# Fitting a two-helix minibinder to a YwqH-like protein

How do you grip a surface on which oily and charged side chains lie side by side? This largely helical site on a YwqH-like family protein from Bacillus carboniphilus poses that problem: a binder must cover nonpolar patches without stranding the neighboring charges away from water. Every structure and every effect on binding described here is predicted by computation, not measured.

The target sequence: MGYSDFLHSFSNQISGQSKNIQEDISRLGKAKKKLQEEQSLAFNEMKQIERPELGPQWTGDHSVTFDDERAAAYEEMDRIVNHKIDDYGWEIDSKINQLTLQKGALGFASTLTDQIGDLLEVGEDAFDAIEDKFAQIRKVLF

The starting binder, 67 residues long: DKELEKSRPKEFKESSKKAMKRFKKAIKKADTEEERIAALEEFSRYKKLLDRLKKVFEEVIKDLIKR

The two are predicted to dock like this:
Amino acid sequence: MGYSDFLHSFSNQISGQSKNIQEDISRLGKAKKKLQEEQSLAFNEMKQIERPELGPQWTGDHSVTFDDERAAAYEEMDRIVNHKIDDYGWEIDSKINQLTLQKGALGFASTLTDQIGDLLEVGEDAFDAIEDKFAQIRKVLF
Amino acid sequence: DKELEKSRPKEFKESSKKAMKRFKKAIKKADTEEERIAALEEFSRYKKLLDRLKKVFEEVIKDLIKR
């Protein structure tokens, strides 16, 4: 396999991986949007539960204890809706940032690959420059 | 990724069980049948919400570990 055939195959691999990464970023963005929409819905539903007709003004000795257990249950639900959903949102953002950096590295490698293609037309006089660009590609994708 | 796949569903399941336990205690402490019925309706609404959130979390975890 000559250098030109290798570069063509390598360029296709970079392009394919960049496309796959972009598709993953888009899919994760949609997942975050769905998560945010569910958080808004859950928040509104919990507001309706928070104001039950059995609130603190409903009194009897057992009603005070009754309200305490309802408040504790509400706090556990609030933890799920507002803390666990936020945790997932942060994990999605972290993954998107990681993929964005990987896509950037592929973009830089793509530029170097194009430059190697141009240098191959020069021939032996460009050999040192070609090897330097291959070294840069290995470093950025390693 | 594999830690997320294992830990996040377990963590949600534990939190959901804790919330449902608290609601069951509240139902037991209702003084009147009217309070008990209203608490049962609250329990039903929370359970539906948790079931819906479980599906959303499972989809999110699947998307986070997909390659």
């Amino acid at each position: 396999m000559g250098y030109s055939d290798f570069l063509h195959s390598f360029s296709n691999q970079i392009s394919g991986q960049s496309k796959n990464i972009q598709e993953d970023i888009s899919r994760l963005g949609k997942a975050k949007k769905k998560l945010q929409e569910e958080q808004s819905l859950a928040f509104n539903e919990m507001k309706q539960i928070e104001r039950p007709e059995l609130g603190p003004q409903w009194t009897g000795d057992h009603s005070v204890t009754f309200d305490d257990e309802r408040a504790a249950a509400y706090e556990e639900m609030d933890r799920i809706v507002n803390h666990k959903i936020d945790d997932y949102g942060w994990e999605i953002d972290s993954k998107i940032n990681q993929l964005t950096l990987q896509k950037g590295a592929l973009g830089f490698a793509s530029t170097l690959t194009d430059q190697i293609g141009d240098l191959l037309e020069v021939g032996e006089d460009a050999f040192d420059a070609i090897e330097d660009k291959f070294a840069q590609i290995r470093k950025v994708l390693f | 990724d594999k830690e997320l796949e294992k830990s996040r569903p377990k963590e949600f399941k534990e939190s959901s069980k804790k919330a449902m336990k608290r609601f069951k205690k509240a139902i037991k402490k209702a003084d009147t049948e009217e309070e008990r019925i209203a608490a049962l309706e609250e329990f039903s609404r929370y359970k539906k919400l948790l079931d819906r959130l479980k599906k959303v979390f499972e989809e999110v975890i699947k998307d986070l570990i997909k390659r």

Each round mutates the baseline, the best design so far. Mutations always refer to the binder.

## 1. R52F

Binder Arg52, in the second helix, forms salt bridges with target Glu38 and Glu45. Can an aromatic ring take its place?

Result: The design ranks far worse, and no reliable binding arrangement emerges. Phenylalanine cannot pair with either carboxylate, which probably explains the loss.

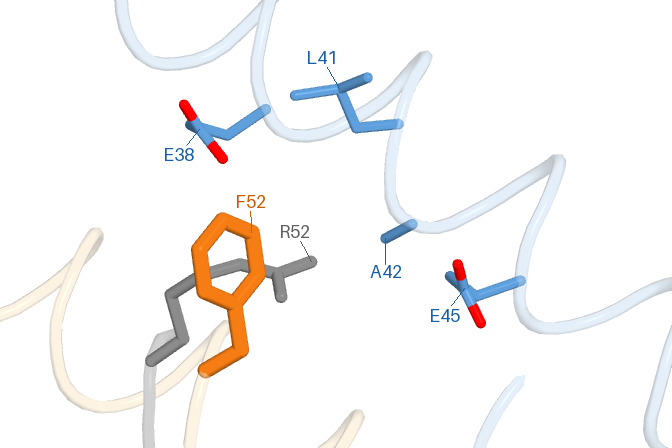
R52F near target Glu38 and Glu45, with the old side chain gray, the new one orange and target residues blue. These views use one predicted model apiece and draw its polar contacts as dashes; the text follows the consensus of the predictions, so the two can differ.

## 2. R52Y

What if a ring that can hydrogen-bond faces the same two target glutamates in place of binder Arg52?

Result: Again the modelled interface deteriorates sharply, leaving the binder's placement uncertain. A neutral hydroxyl seems a poor substitute for a positive charge between two acids.

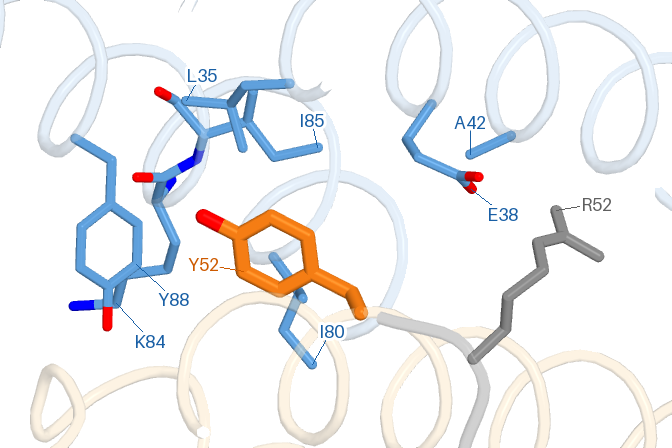
R52Y, overlaid on the baseline's pose, with target Leu35, Glu38 and Ala42 among the residues drawn.

## 3. E35S/A39E

Early in the second helix, binder Glu35 touches target Leu54 and Phe66, and binder Ala39 also meets that phenylalanine. What happens when the first shrinks and the second gains a charge?

Result: The pair is computed to be strongly unfavorable, with no dependable pose. A carboxylate crowding the target's ring is a plausible cause, but neither mutation is tested alone.

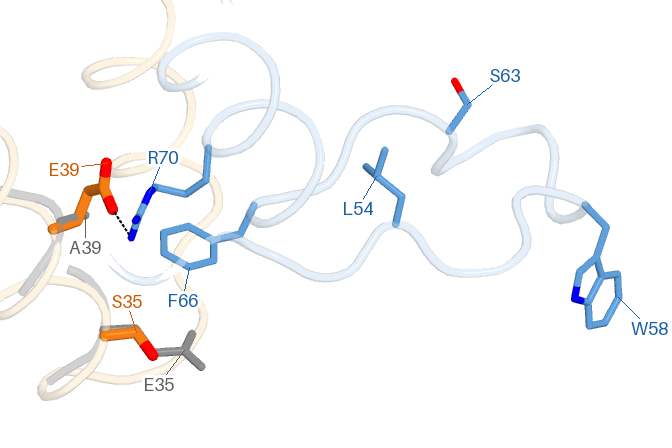
E35S/A39E beside target Leu54, Phe66 and Arg70.

## 4. E42G

Binder Glu42, in the second helix, rests on target Ile49 and pairs with target Arg70. How much depends on this side chain?

Result: The ranking hardly moves, and the baseline stays. Glycine only grazes target Ile49, while binder Phe23 picks up a contact there. The salt bridge appears dispensable, or its loss is offset.

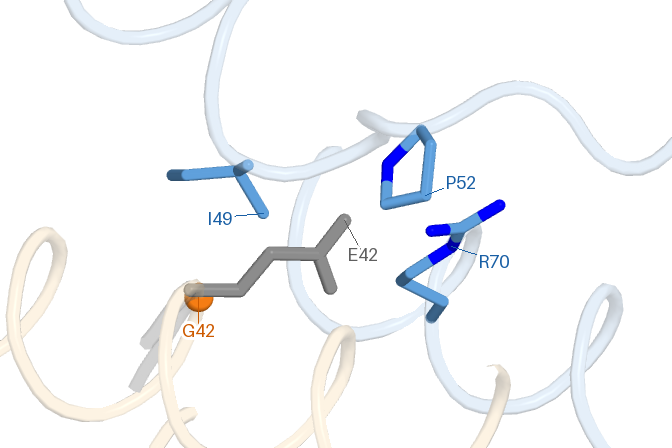
E42G near target Ile49 and Arg70.

## 5. E35K

Binder Glu35 lies against target Leu54 and Phe66. What does reversing its charge do?

Result: The variant is predicted to bind more tightly and becomes the baseline. Lys35 keeps the contact with target Phe66, drops target Leu54 and forms no salt bridge. Lysine's longer hydrocarbon stem may suit the ring, though the contacts alone do not explain the gain.

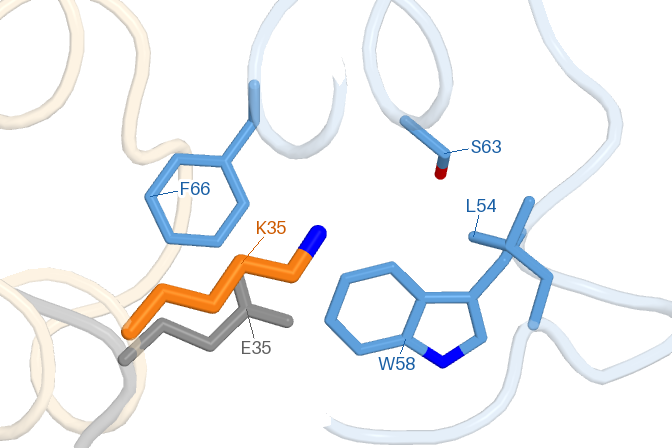
E35K beside target Leu54, Trp58 and Phe66.

## 6. F12S

In the first helix, binder Phe12 covers target Ile80. Can a small polar residue stand in?

Result: The design ranks about level with the baseline and is not adopted. Ser12 makes no lasting contact with the target, so the ring apparently contributes little, perhaps because other binder residues also reach target Ile80.

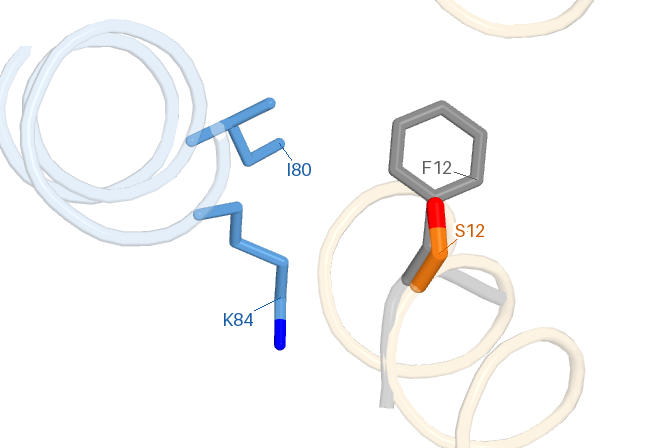
F12S near target Ile80 and Lys84.

## 7. L50E

Binder Leu50, in the second helix, sits on target Met77 and Ile80. How does an acid of similar size fare?

Result: Binding is predicted to weaken. Glu50 holds neither partner, although binder Ser15 gains a hydrogen bond to target Arg79. This nonpolar patch probably offers a carboxylate nothing to replace the water it must shed.

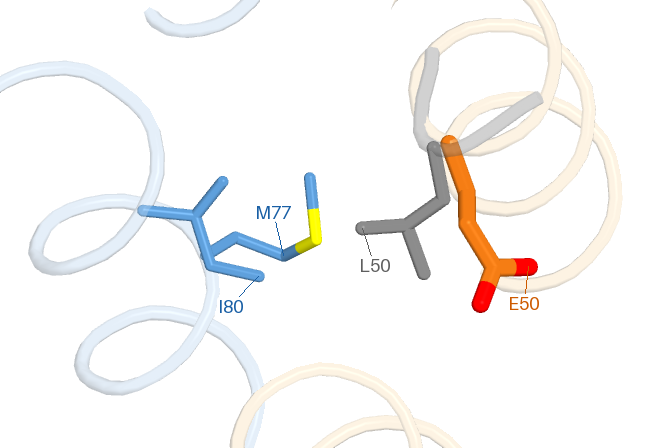
L50E facing target Met77 and Ile80.

## 8. R22A

Binder Arg22, in the first helix, pairs with target Glu69 and lies across target Ala72 and Ala73. What follows from trimming it to a methyl group?

Result: The modelled interface improves, and R22A joins the baseline. Ala22 still touches both alanines, and new contacts appear elsewhere, including binder Tyr46 with target Met46 and binder Leu64 with target Lys95. A smaller residue may let the helices settle enough to outweigh the lost salt bridge.

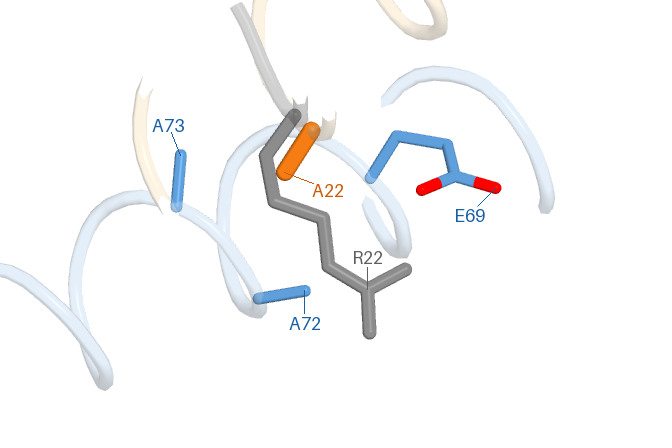
R22A opposite target Glu69, Ala72 and Ala73.

## 9. K25R

One turn along, binder Lys25 touches target Glu69 without forming a salt bridge. Does a different positive group matter?

Result: Arginine ranks better and is carried forward. It keeps the contact and adds a salt bridge to target Glu69. Its broader end may simply fit that side chain better, so the gain need not come from charge pairing.

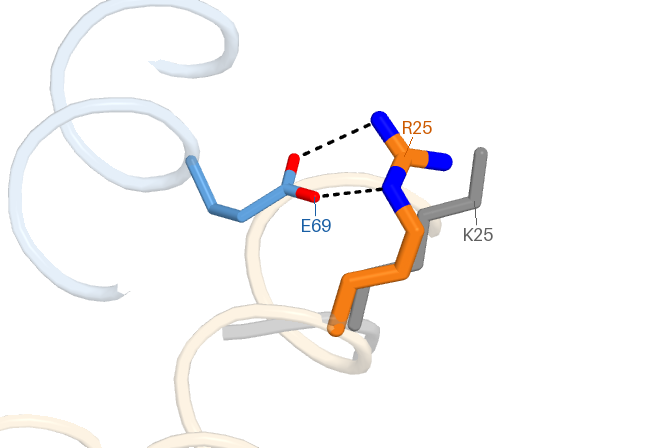
K25R beside target Glu69.

## 10. A26R

Next door, binder Ala26 nestles against target Phe66 and Glu69. What would a second arginine do here?

Result: The mutation is computed to be unfavorable. Arg26 retains both contacts but also presses against target Arg70, and binder Arg45 loses target Ile49. Repulsion between like charges and the added bulk are the likely costs.

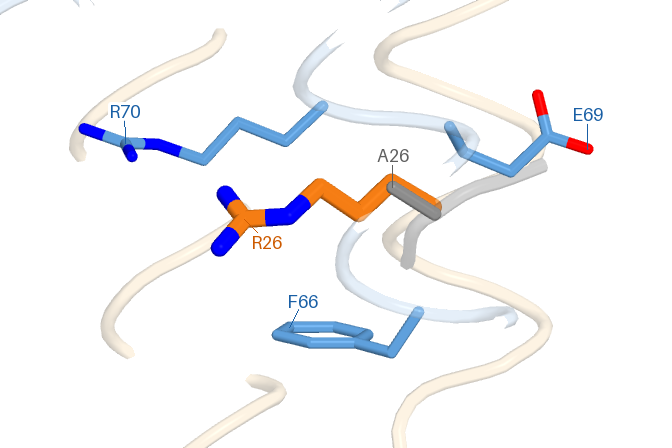
A26R among target Phe66, Glu69 and Arg70.

## 11. E34T/L50E

Binder Glu34, early in the second helix, has no regular target partner, while binder Leu50 now touches target Met77. How do threonine and glutamate fare together?

Result: The design ranks far worse. Neither new residue engages the target consistently, and binder Tyr46 loses target Ile49. L50E was already unfavorable alone, but the baseline has since changed, so the larger drop cannot be assigned to E34T.

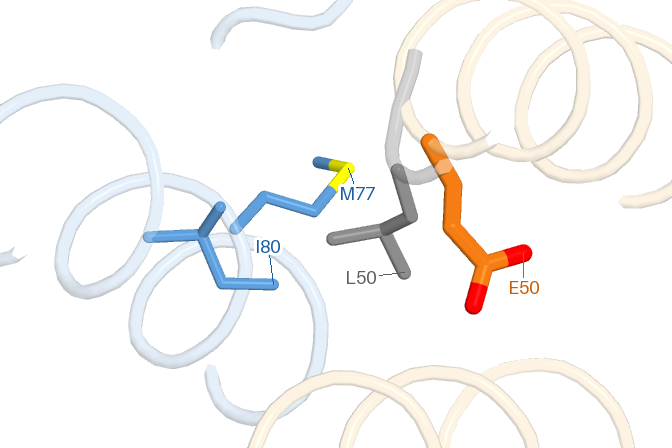
L50E, one of this round's two mutations, near target Met77 and Ile80.

## 12. D31P

Binder Asp31, in the loop joining the helices, touches target His62. What does a rigid proline do to this turn?

Result: Predicted binding is essentially unchanged, and the baseline stands. Pro31 touches target Phe66 instead, suggesting that the turn tolerates trading one peripheral contact for another.

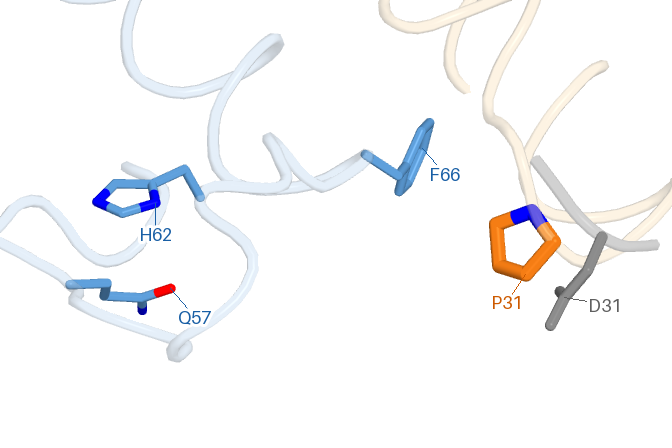
D31P near target His62 and Phe66.

## 13. L50H

Binder Leu50 rests on target Met77. Can histidine, polar but usually uncharged, do the same job?

Result: The modelled interface deteriorates. His50 does touch the methionine, and binder Glu42 and Tyr46 gain hydrogen bonds, but binder Arg8 loses its salt bridge to target Asp87. Taken with the glutamate result, this suggests the position prefers a nonpolar side chain.

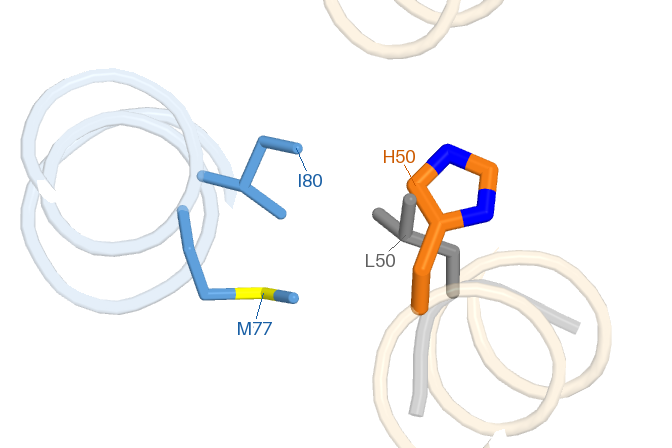
L50H facing target Met77 and Ile80.

## 14. A22W/Y46K

Binder Ala22 faces target Ala72 and Ala73, while binder Tyr46, in the second helix, lies on target Ile49 and Met77. What happens with a large ring at the first position and a charge at the second?

Result: The ranking falls steeply, and the binder has no convincing placement. Tryptophan may crowd a spot that favored alanine, and lysine may bury a charge among nonpolar groups. Either or both could be responsible.

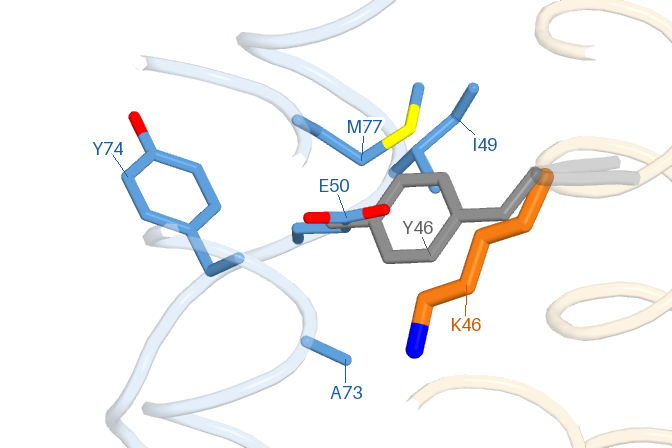
Y46K, one of this round's two mutations, near target Ile49, Tyr74 and Met77.

## 15. E42Y

Binder Glu42 touches target Ile49 and pairs with target Arg70. How does tyrosine compare?

Result: This design is predicted to bind more weakly. Tyr42 reaches target Ile49, Phe66 and Arg70, but far away binder Arg8 loses target Asp87 and Tyr88. Since glycine also removes the salt bridge without penalty, the likelier problem is bulk that shifts the binder.

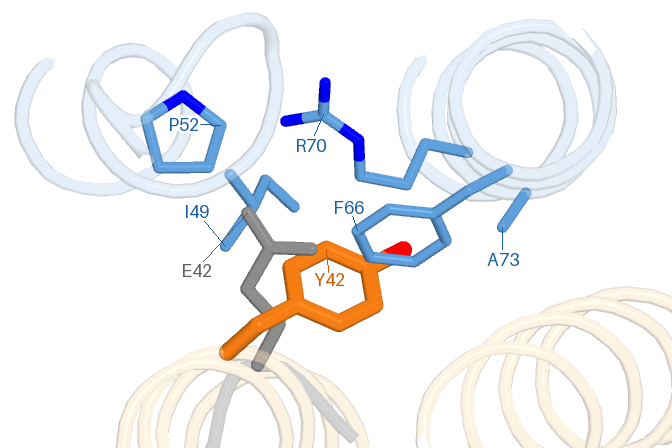
E42Y among target Ile49, Phe66 and Arg70.

## 16. D63P

Near the end of the second helix, binder Asp63 touches target Ala31 and holds target Arg27 through a salt bridge and a backbone hydrogen bond. What does proline do in this setting?

Result: The variant ranks worse. Pro63 makes no sustained contact, binder Phe57 loses target Leu35 and Ile85, and binder Glu59 loses target Lys34. Proline removes the charge and lacks the amide hydrogen a helix needs, so it probably disturbs this whole stretch.

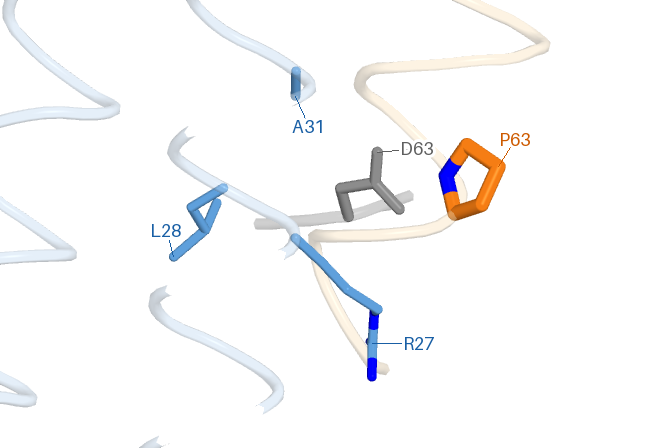
D63P near target Arg27, Leu28 and Ala31.

## 17. A19I/F23I

In the first helix, binder Ala19 touches target Glu76 and Met77, and binder Phe23 touches target Ala73. What if both become isoleucine, one growing and the other shrinking?

Result: The combination is computed to be favorable and becomes the baseline. Ile19 keeps both partners, Ile23 only brushes target Arg70 and Ala73, and binder Tyr46 gains a hydrogen bond to the backbone of target Tyr74. Redistributing the bulk may improve the fit, but neither mutation can be credited separately.

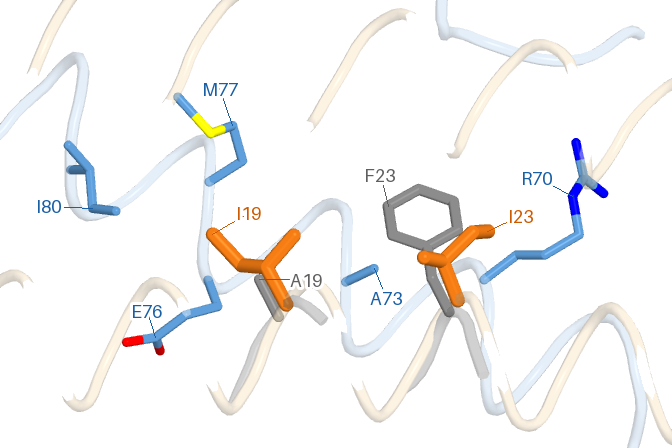
A19I/F23I opposite target Ala73, Glu76 and Met77.

## 18. R25I

Binder Arg25 lies against target Glu69 and forms a salt bridge with it. Can a purely nonpolar residue substitute?

Result: The two designs rank about equally, so arginine stays. Ile25 still touches the glutamate, while the contacts of binder Lys29 shift toward target Thr65. The salt bridge therefore looks optional, and side-chain fit may account for arginine's earlier advantage over lysine.

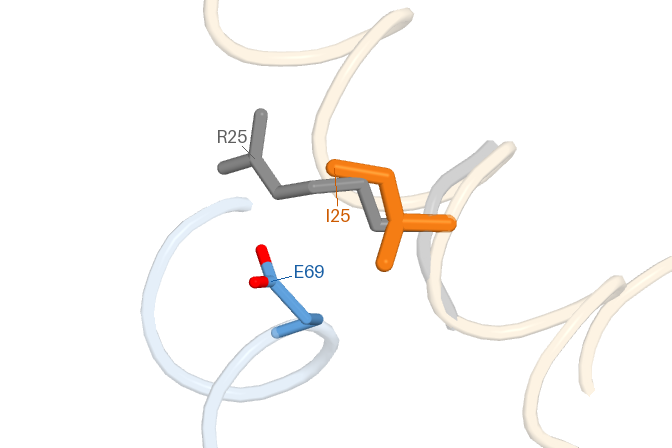
R25I beside target Glu69.

## What this target asks of a binder

The best design comes from round 17 and carries A19I/R22A/F23I/K25R/E35K. It ranks far better than the start, and its interface is predicted with confidence.

Its sequence: DKELEKSRPKEFKESSKKIMKAIKRAIKKADTEEKRIAALEEFSRYKKLLDRLKKVFEEVIKDLIKR

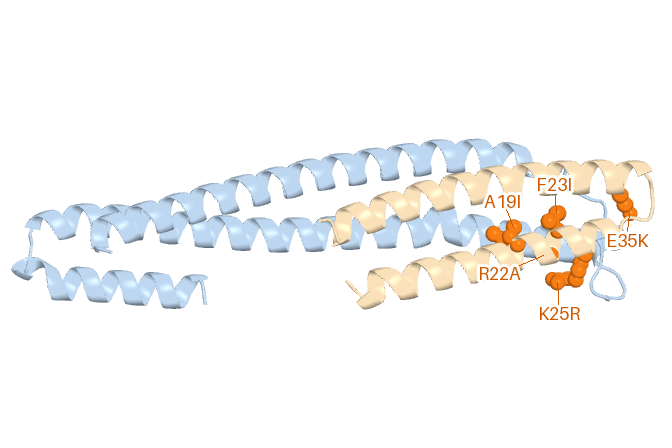
The whole final complex, with the target pale blue, the binder pale orange and side chains that differ from the start as orange spheres.

The predictions favor a nonpolar center with well-matched charges around it. They support arginine at binder position 52, between target Glu38 and Glu45, leucine at 50 against target Met77, and aspartate at 63 beside target Arg27. Binder Tyr46 lies over target Ile49 and Met77, while binder Phe57, Val60, Ile61 and Leu64 cover the patch around target Tyr88 and Ile92. These look important, though none was changed individually.

Along the first helix, the models favor alanine at binder positions 22 and 26, isoleucines together at 19 and 23, and arginine or isoleucine at 25. Lysine is preferred to glutamate at binder position 35, beside target Phe66. Binder positions 12 and 31 each tolerate the substitution tried.

The predictions disfavor aromatic rings at binder positions 42 and 52, polar residues at 50, arginine at 26 next to target Arg70, and proline at 63. Salt bridges need judging individually: those from binder positions 22, 25 and 42 can go without a computed penalty, whereas both replacements of binder Arg52 are predicted to be very costly.